# Mutating a nanobody against a DUF402 protein

The target was a DUF402 domain-containing protein from Bacilli.

Target sequence: MVTMKYGSRSDWKRILERRYIESFVEEKSFKGHLTLLQMLKVTEPLHVTYGNTSLCIVDDGYYWMQYFPEKGHYSVTTMLDSEGHIIQWYIDICLRVGYNPDKGPWLDDLILDIVVLPDGQLIELDVDEFMIAKSENLLSESEVELATHEFNRLIEEISQQRFSLLTETARHFEELKKKLTSS

Starting nanobody, numbered sequentially rather than by an antibody scheme: DVQLVESGGGLVNPGGSLRLSCAASGRNFSSYSMGWFRQAPGKEREFVVAIDSRGIILDAVSLEGRFTISRDNAKNTVYLQINSLRPEDTAVYYCASARGLGLFSDNTGDKYDYWGQGTLVTVSS

The two are predicted to dock like this:
Amino acid sequence: MVTMKYGSRSDWKRILERRYIESFVEEKSFKGHLTLLQMLKVTEPLHVTYGNTSLCIVDDGYYWMQYFPEKGHYSVTTMLDSEGHIIQWYIDICLRVGYNPDKGPWLDDLILDIVVLPDGQLIELDVDEFMIAKSENLLSESEVELATHEFNRLIEEISQQRFSLLTETARHFEELKKKLTSS
Amino acid sequence: DVQLVESGGGLVNPGGSLRLSCAASGRNFSSYSMGWFRQAPGKEREFVVAIDSRGIILDAVSLEGRFTISRDNAKNTVYLQINSLRPEDTAVYYCASARGLGLFSDNTGDKYDYWGQGTLVTVSS
Repeated sequence: MVTMKYGSRSDWKRILERRYIESFVEEKSFKGHLTLLQMLKVTEPLHVTYGNTSLCIVDDGYYWMQYFPEKGHYSVTTMLDSEGHIIQWYIDICLRVGYNPDKGPWLDDLILDIVVLPDGQLIELDVDEFMIAKSENLLSESEVELATHEFNRLIEEISQQRFSLLTETARHFEELKKKLTSS
Repeated sequence: DVQLVESGGGLVNPGGSLRLSCAASGRNFSSYSMGWFRQAPGKEREFVVAIDSRGIILDAVSLEGRFTISRDNAKNTVYLQINSLRPEDTAVYYCASARGLGLFSDNTGDKYDYWGQGTLVTVSS
């Protein structure tokens, strides 16, 4: 079973005050919707721990900027602190993205995920959960094949430093931040 | 269908430690995200810490390391080690589980499908 995820995080009770903006981007490296969520006030921070590495990914003033490409089978969420420093890139593998006029862009999550840290470390988030969904027929054969192919392709591109979207993140963030504060 | 049973609560002195256990029944324990919540008297239930199927940990509490979650998939059990206990840690502690909960979800209680009955931890003042 896949779950639709929206860039606005409108269902998050943790976020007490927010600013949110959507933009449509058409550039060589990316064509699609790009969202910026600023979490002005939250009930409490949220930390993630990968082995020995611990990161704060939600706190007052933090930003989540999300790419919804028109082509391909992924979405990228850039998580930034209140000063605009990149904490991590989180990549969802998805069946497709779409757009809802009231709720904004969304994705159909296919379970597999990739995390990239600013130092270049790559963390694959997959395997037991995806394999169980496969064995319980929660994903079709074509969905399994698509997710696996896209996951492996992205891992290779990131490892070879050929996934140029990540290098554009700082520029896109500054552009969207200007729009967020000027409205 | 999953059933969760917590144990290990009790009365402890400040500065002490407790290890809470959550025994799960049902198929595919290893695929579930498991979380601990607590509810102090007169307060709303709050998120403490969670561990997903891969062992990745999400928590809402300081990096001081007083609360440590772990899981043993062979025993279908999740543990919460609470060290350096303080009177403000007095609460009923609940184990909860979710299937399909994404890594970076809100982790509020409404995202968890199955809940235990709770185990009371009392830290004397």

All structures and binding outcomes described here were computed, not measured.

## 1. L103->P

With L103->P, the binder was predicted to bind about as before. In the binder's CDR3 loop, leucine had rested against target L125, whereas proline only grazed target Y90. That leucine contact therefore seemed dispensable, and the starting design remained the parent sequence.

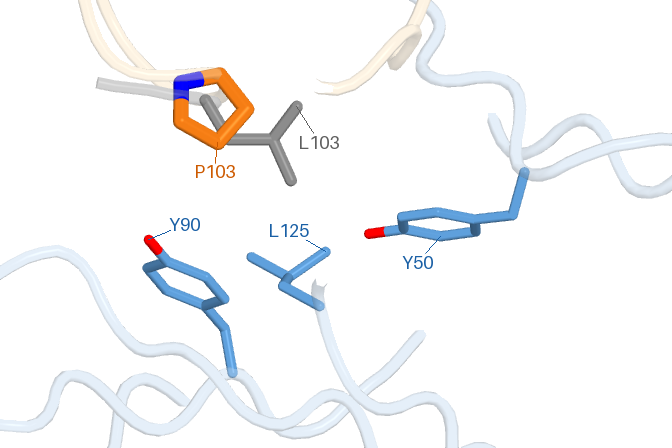
L103->P, with the old side chain in gray, the new one in orange, and target Y50, Y90 and L125 in blue. These views use one predicted model apiece and draw its polar contacts as dashes; the text follows the consensus of the predictions, so the two can differ.

## 2. G102->F

G102->F on the binder sent predicted binding up, and this mutant became the parent sequence. Neither residue at this CDR3 position made a steady target contact, so direct packing did not explain the gain. In CDR1, binder Y32 gained contacts with target I132 and E136, and binder S33 hydrogen-bonded to target E129, while a few others lapsed, including binder N28's bond to target E136. Replacing a flexible glycine may have changed how the loops settled.

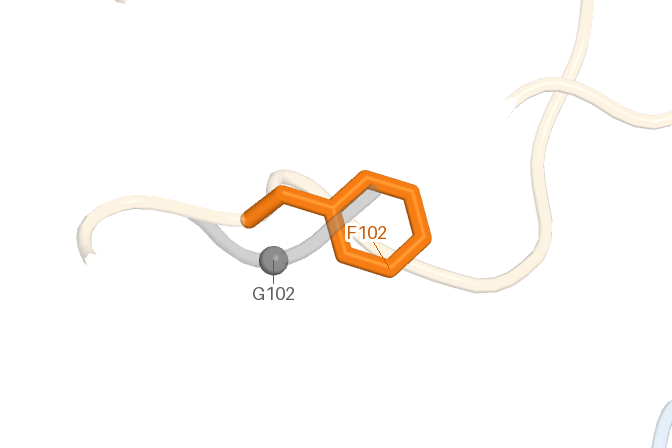
G102->F, with no target residue close enough to be drawn.

## 3. I56->L/I57->R

With I56->L/I57->R introduced, the modelled affinity fell sharply. In CDR2, the new leucine still met target Y50 and added V48, while the arginine kept the backbone pairing with target T49 and bonded to the backbone of target G51. However, the binder shifted, and its Y32 and S33 lost their recently gained contacts. That shift may have outweighed the local gains, though neither mutation could be blamed individually.

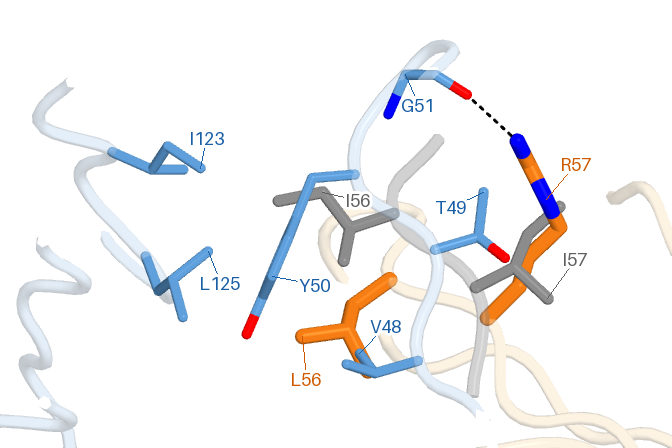
I56->L/I57->R beside target V48, T49, Y50 and G51.

## 4. R54->G/L58->S

R54->G/L58->S yielded a binder expected to grip the target far less firmly than the parent sequence. In CDR2, R54 had hydrogen-bonded to the backbone of target E124, and L58 had leaned on target L46. The mutant could not be placed reliably, so its contacts were unknown. Losing either side chain could have been responsible.

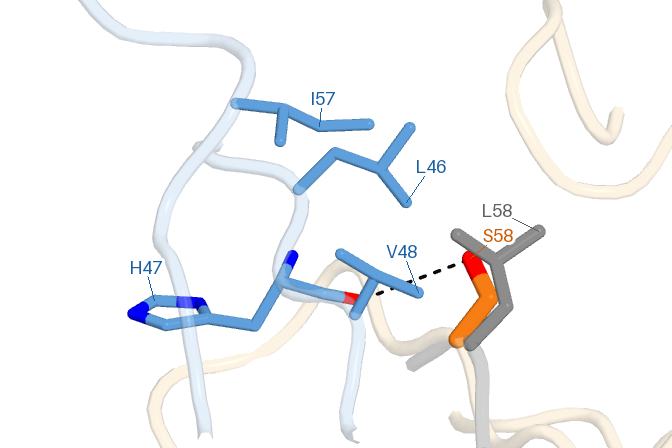
L58->S, one of the two mutations, near target L46, H47, V48 and I57.

## 5. L58->D

The binder with L58->D was predicted to bind much less avidly than the parent sequence. No trustworthy bound arrangement emerged. Aspartate is costly to remove from water, so it was probably a poor substitute for leucine against the nonpolar side chain of target L46.

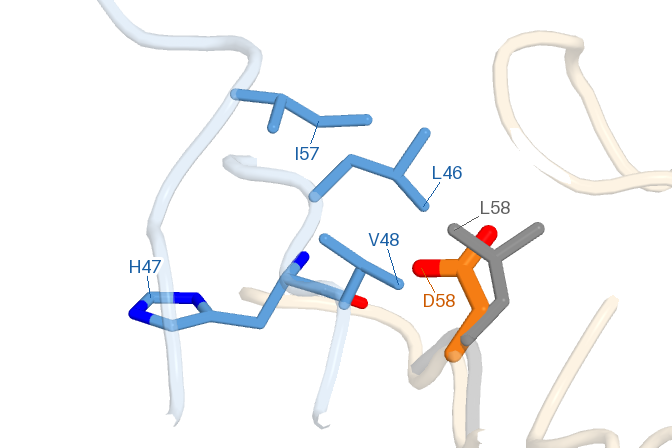
L58->D laid onto the parent's pose, near target L46, H47, V48 and I57.

## 6. S33->V/G55->S

With S33->V/G55->S, the binder was expected to bind much as before, and the pair was not kept. Valine lacked the hydroxyl that let binder S33 bond to target E129, and binder position 55 in CDR2 only skimmed target T49 with either residue. Binder Y32's contacts also vanished, as did a salt bridge from binder E44 to target K13. Apparently these interactions could be lost at little net cost.

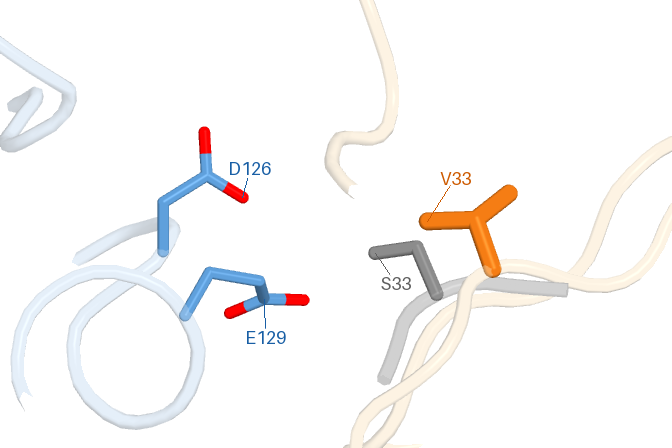
S33->V from this pair, with target D126 and E129.

## 7. L58->S

L58->S alone sent computed binding far below that of the parent sequence. Small, polar serine presumably could not replace leucine's packing against target L46, and no dependable pose was found. This mutation was thus sufficient for a loss like that of mutant 4, although the effect of R54->G remained unknown.

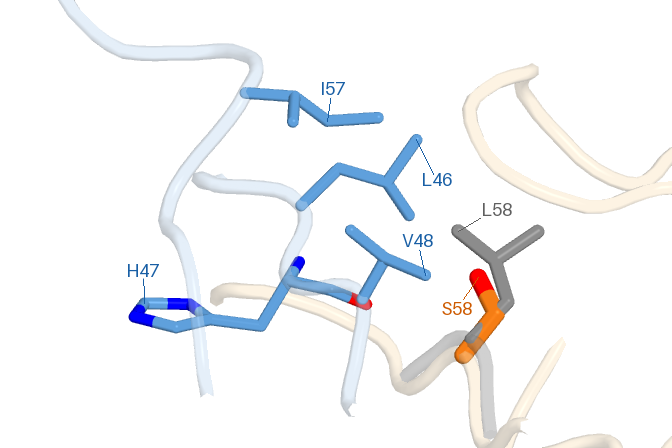
L58->S overlaid on the parent's pose, beside target L46, H47, V48 and I57.

## 8. F104->W

With F104->W introduced, predicted affinity fell. This CDR3 phenylalanine had nestled against target W64, M79 and Y90. Tryptophan kept target W64 and Y90, lost M79, reached K5 and R9, and hydrogen-bonded to D92. Meanwhile, binder Y32 and S33 lost their contacts. The larger ring may have fitted less comfortably among these charged neighbors, even though it touched more of the target.

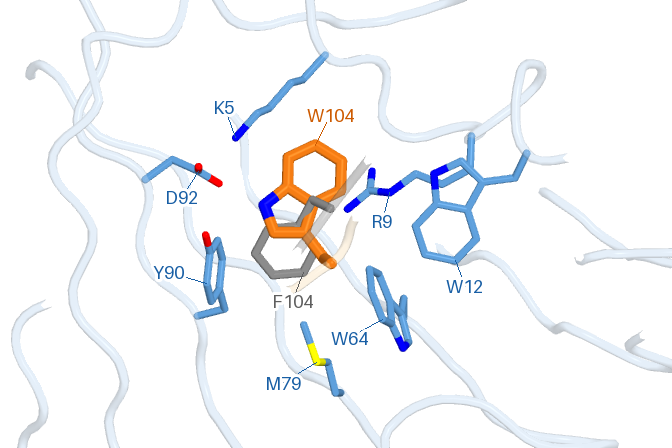
F104->W among target K5, R9, W64, M79, Y90 and D92.

## 9. L103->T/F104->G

L103->T/F104->G yielded a binder modelled to hold the target far less firmly. In the parent sequence, binder L103 had lain against target V48 and L125, and binder F104 against target W64, M79 and Y90. The mutant had no reliable placement. Stripping two hydrophobic side chains from CDR3 probably removed too much packing, but their separate contributions were not resolved.

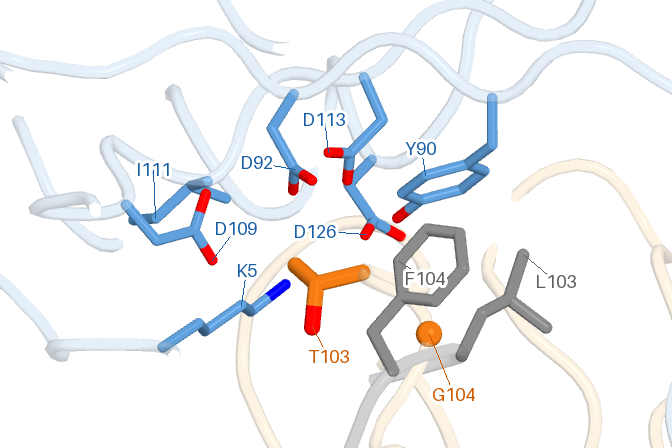
L103->T/F104->G laid onto the parent's pose, with target residues including Y90, D92, I111 and D126.

## 10. R99->Y/D106->N

The binder with R99->Y/D106->N was expected to bind far less avidly than the parent sequence. Binder R99 had formed a salt bridge with target E136 and touched A133 and L138, while binder D106 had met target W12 and the backbone of K13. Both mutations removed a charge from CDR3, which may have mattered, but without a credible pose the cause stayed uncertain.

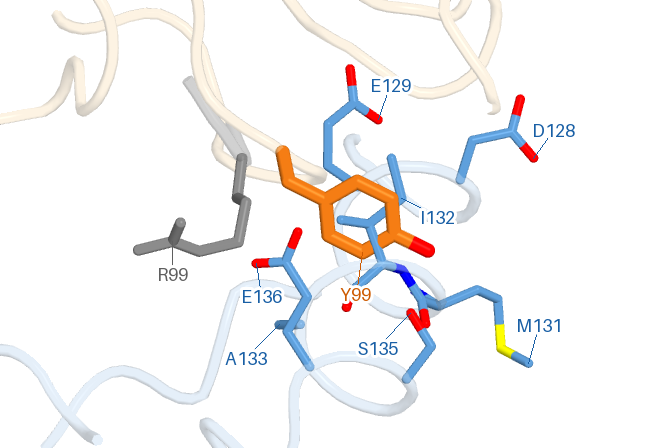
R99->Y from this pair, laid onto the parent's pose near target I132, A133 and E136.

## 11. L58->A

With L58->A, the binder was predicted to bind much less avidly. This time a pose was available, and alanine only brushed target L46, H47 and V48. Binder Y32 and E44 also lost contacts. Since alanine is nonpolar, its failure alongside serine and aspartate suggested that this position needed hydrophobic bulk to reach the target strand.

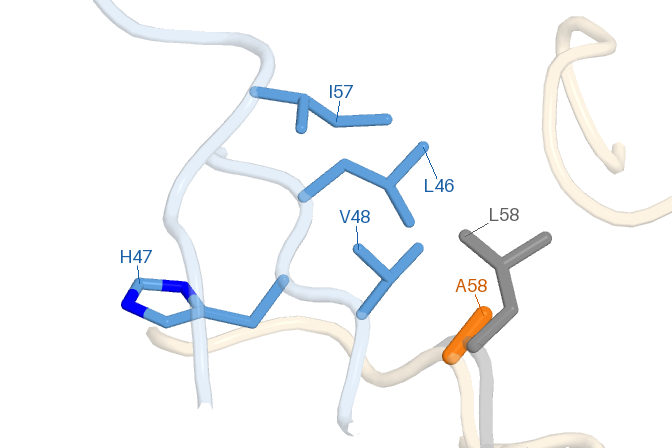
L58->A facing target L46, H47, V48 and I57.

## 12. S31->N/L58->H

S31->N/L58->H on the binder brought predicted binding steeply down. Binder S31 in CDR1 had touched target I132, and binder L58 had touched target L46, but the mutant's contacts could not be established. Given the earlier results at position 58, the polar histidine ring was the likelier culprit, although it was not tested alone.

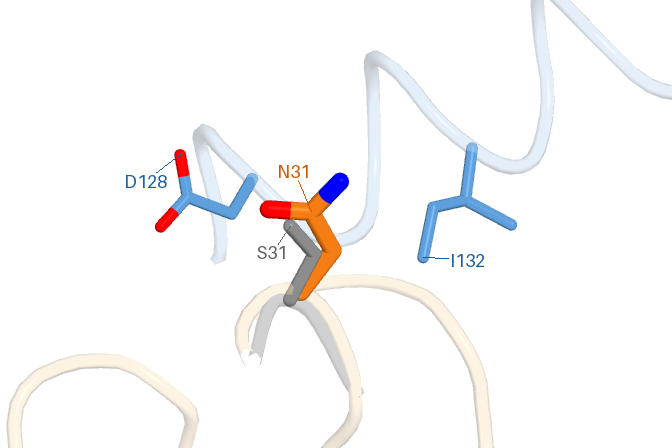
S31->N from this pair, overlaid on the parent's pose beside target D128 and I132.

## 13. Y32->T/Y112->V

With Y32->T/Y112->V introduced, computed affinity rose, and both mutations joined G102->F in the parent sequence. In CDR1, threonine gave up tyrosine's contacts with target I132 and E136 and scarcely reached E129. Binder position 112 in CDR3 had no steady target contact before or after.

The gain therefore seemed indirect. Binder N28 regained its hydrogen bond to target E136, binder F47 in the framework met target L46, and binder F102 met target V48 as binder L103 left it. The smaller side chains may have let the loops resettle, but neither mutation could be credited alone.

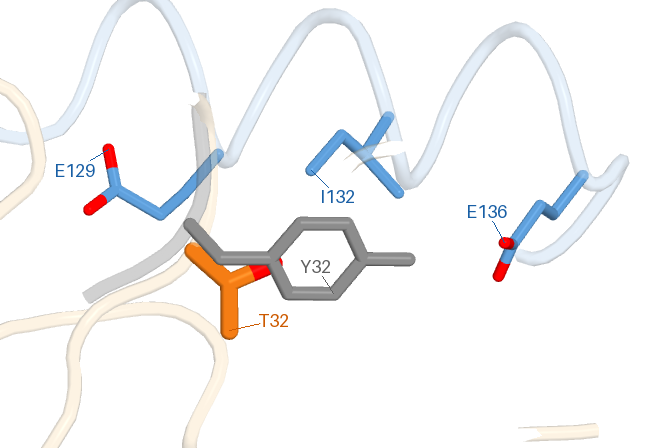
Y32->T from this pair, with target E129, I132 and E136.

## 14. S33->N/S53->Q

S33->N/S53->Q yielded a binder predicted to grip about as firmly as the new parent sequence, which was retained. Asparagine in CDR1 kept a hydrogen bond to target E129 and added one to D126. Glutamine in CDR2 still touched target D128 but lost serine's bond to it, and binder N28 lost its bond to target E136. These polar gains and losses may have cancelled.

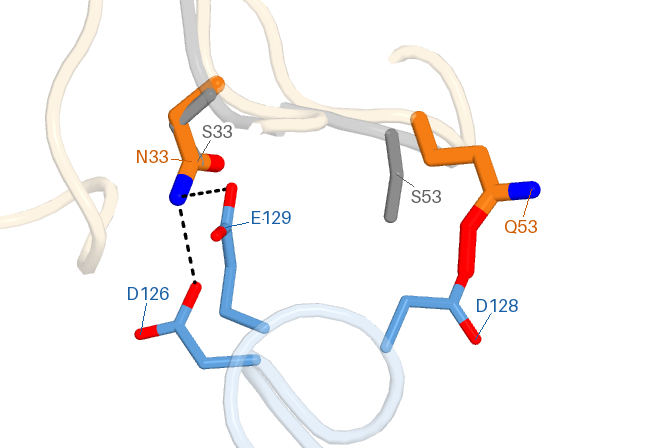
S33->N/S53->Q beside target D126, D128 and E129.

## 15. S31->D/G100->L

The binder with S31->D/G100->L was expected to bind about as avidly as the parent sequence and was not carried forward. Aspartate stayed against target I132 but placed a negative charge near target D128. In CDR3, leucine pressed against target V2, D126 and E129, where glycine had made little contact. Added packing and a new salt bridge from binder R54 to target D128 may have offset the repulsion and several lost hydrogen bonds.

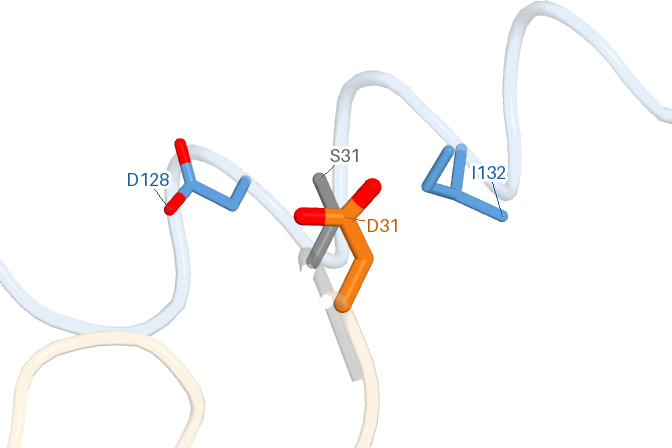
S31->D from this pair, next to target D128 and I132.

## 16. N28->V

With N28->V, the binder was modelled to bind much as before, so the parent sequence stood. This CDR1 asparagine had touched target I132 and hydrogen-bonded to E136, whereas valine hardly reached either. Those contacts appeared to contribute little, though a new backbone bond between binder S31 and target E129 may have compensated.

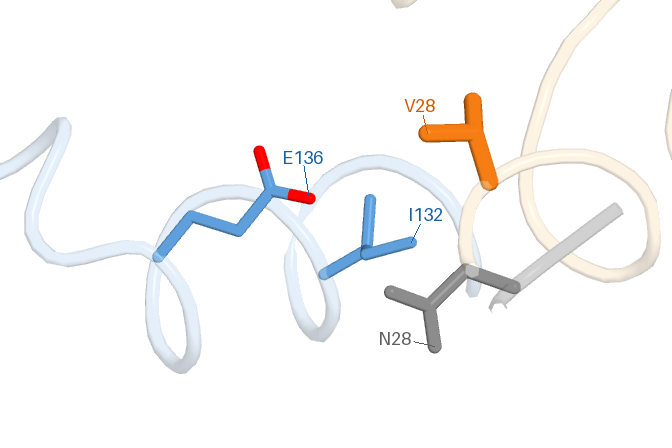
N28->V near target I132 and E136.

## 17. N28->K/D59->S

N28->K/D59->S on the binder left predicted binding essentially flat, and neither mutation was adopted. Lysine kept the contact with target I132 but not the bond to E136. In CDR2, serine preserved aspartate's hydrogen bond with target H47. That bond joined the two backbones, which probably explained why the side chain could change.

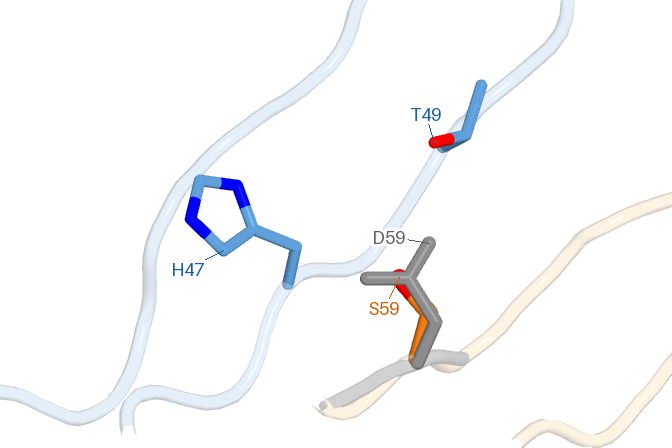
D59->S from this pair, with target H47 and T49.

## What this target wants from a binder

The best design was mutant 13, carrying Y32->T/G102->F/Y112->V. It was predicted to bind far better than the starting nanobody, with a confidently modelled interface.

Final sequence: DVQLVESGGGLVNPGGSLRLSCAASGRNFSSTSMGWFRQAPGKEREFVVAIDSRGIILDAVSLEGRFTISRDNAKNTVYLQINSLRPEDTAVYYCASARGLFLFSDNTGDKVDYWGQGTLVTVSS

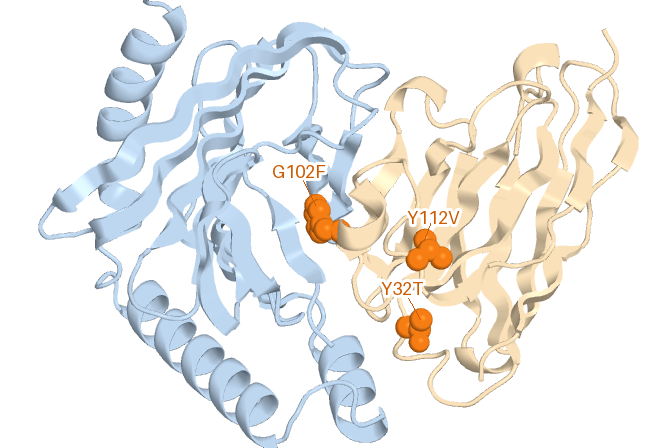
The whole final complex, with the target in pale blue, the binder in pale orange, and side chains that differ from the start as orange spheres.

The predictions favored a binder whose CDR2 ran along the target strand from L46 to Y50. Binder I57 and D59 paired through their backbones with target T49 and H47, while binder I56 and L58 supplied hydrophobic packing. Leucine at binder position 58 was the clearest preference, since alanine, serine and aspartate each caused a large predicted loss.

They also favored hydrophobic bulk in CDR3. In the final complex, binder F102 lay against target V48, I57, Y90 and L125, much of the surface first covered by binder L103 and F104, which no longer made steady contacts. The smaller T32 and V112 of the binder were favored as a pair, perhaps for allowing this arrangement. Near the target's acidic stretch from D126 to E136, binder positions 28, 31, 33 and 53 carried small polar side chains but tolerated substitutions.

The predictions argued against small or polar residues at binder position 58 and, in the background tested, against F104->W and the pairs I56->L/I57->R, L103->T/F104->G and R99->Y/D106->N. Overall, they favored preserving well-fitted hydrophobic packing over adding hydrogen bonds.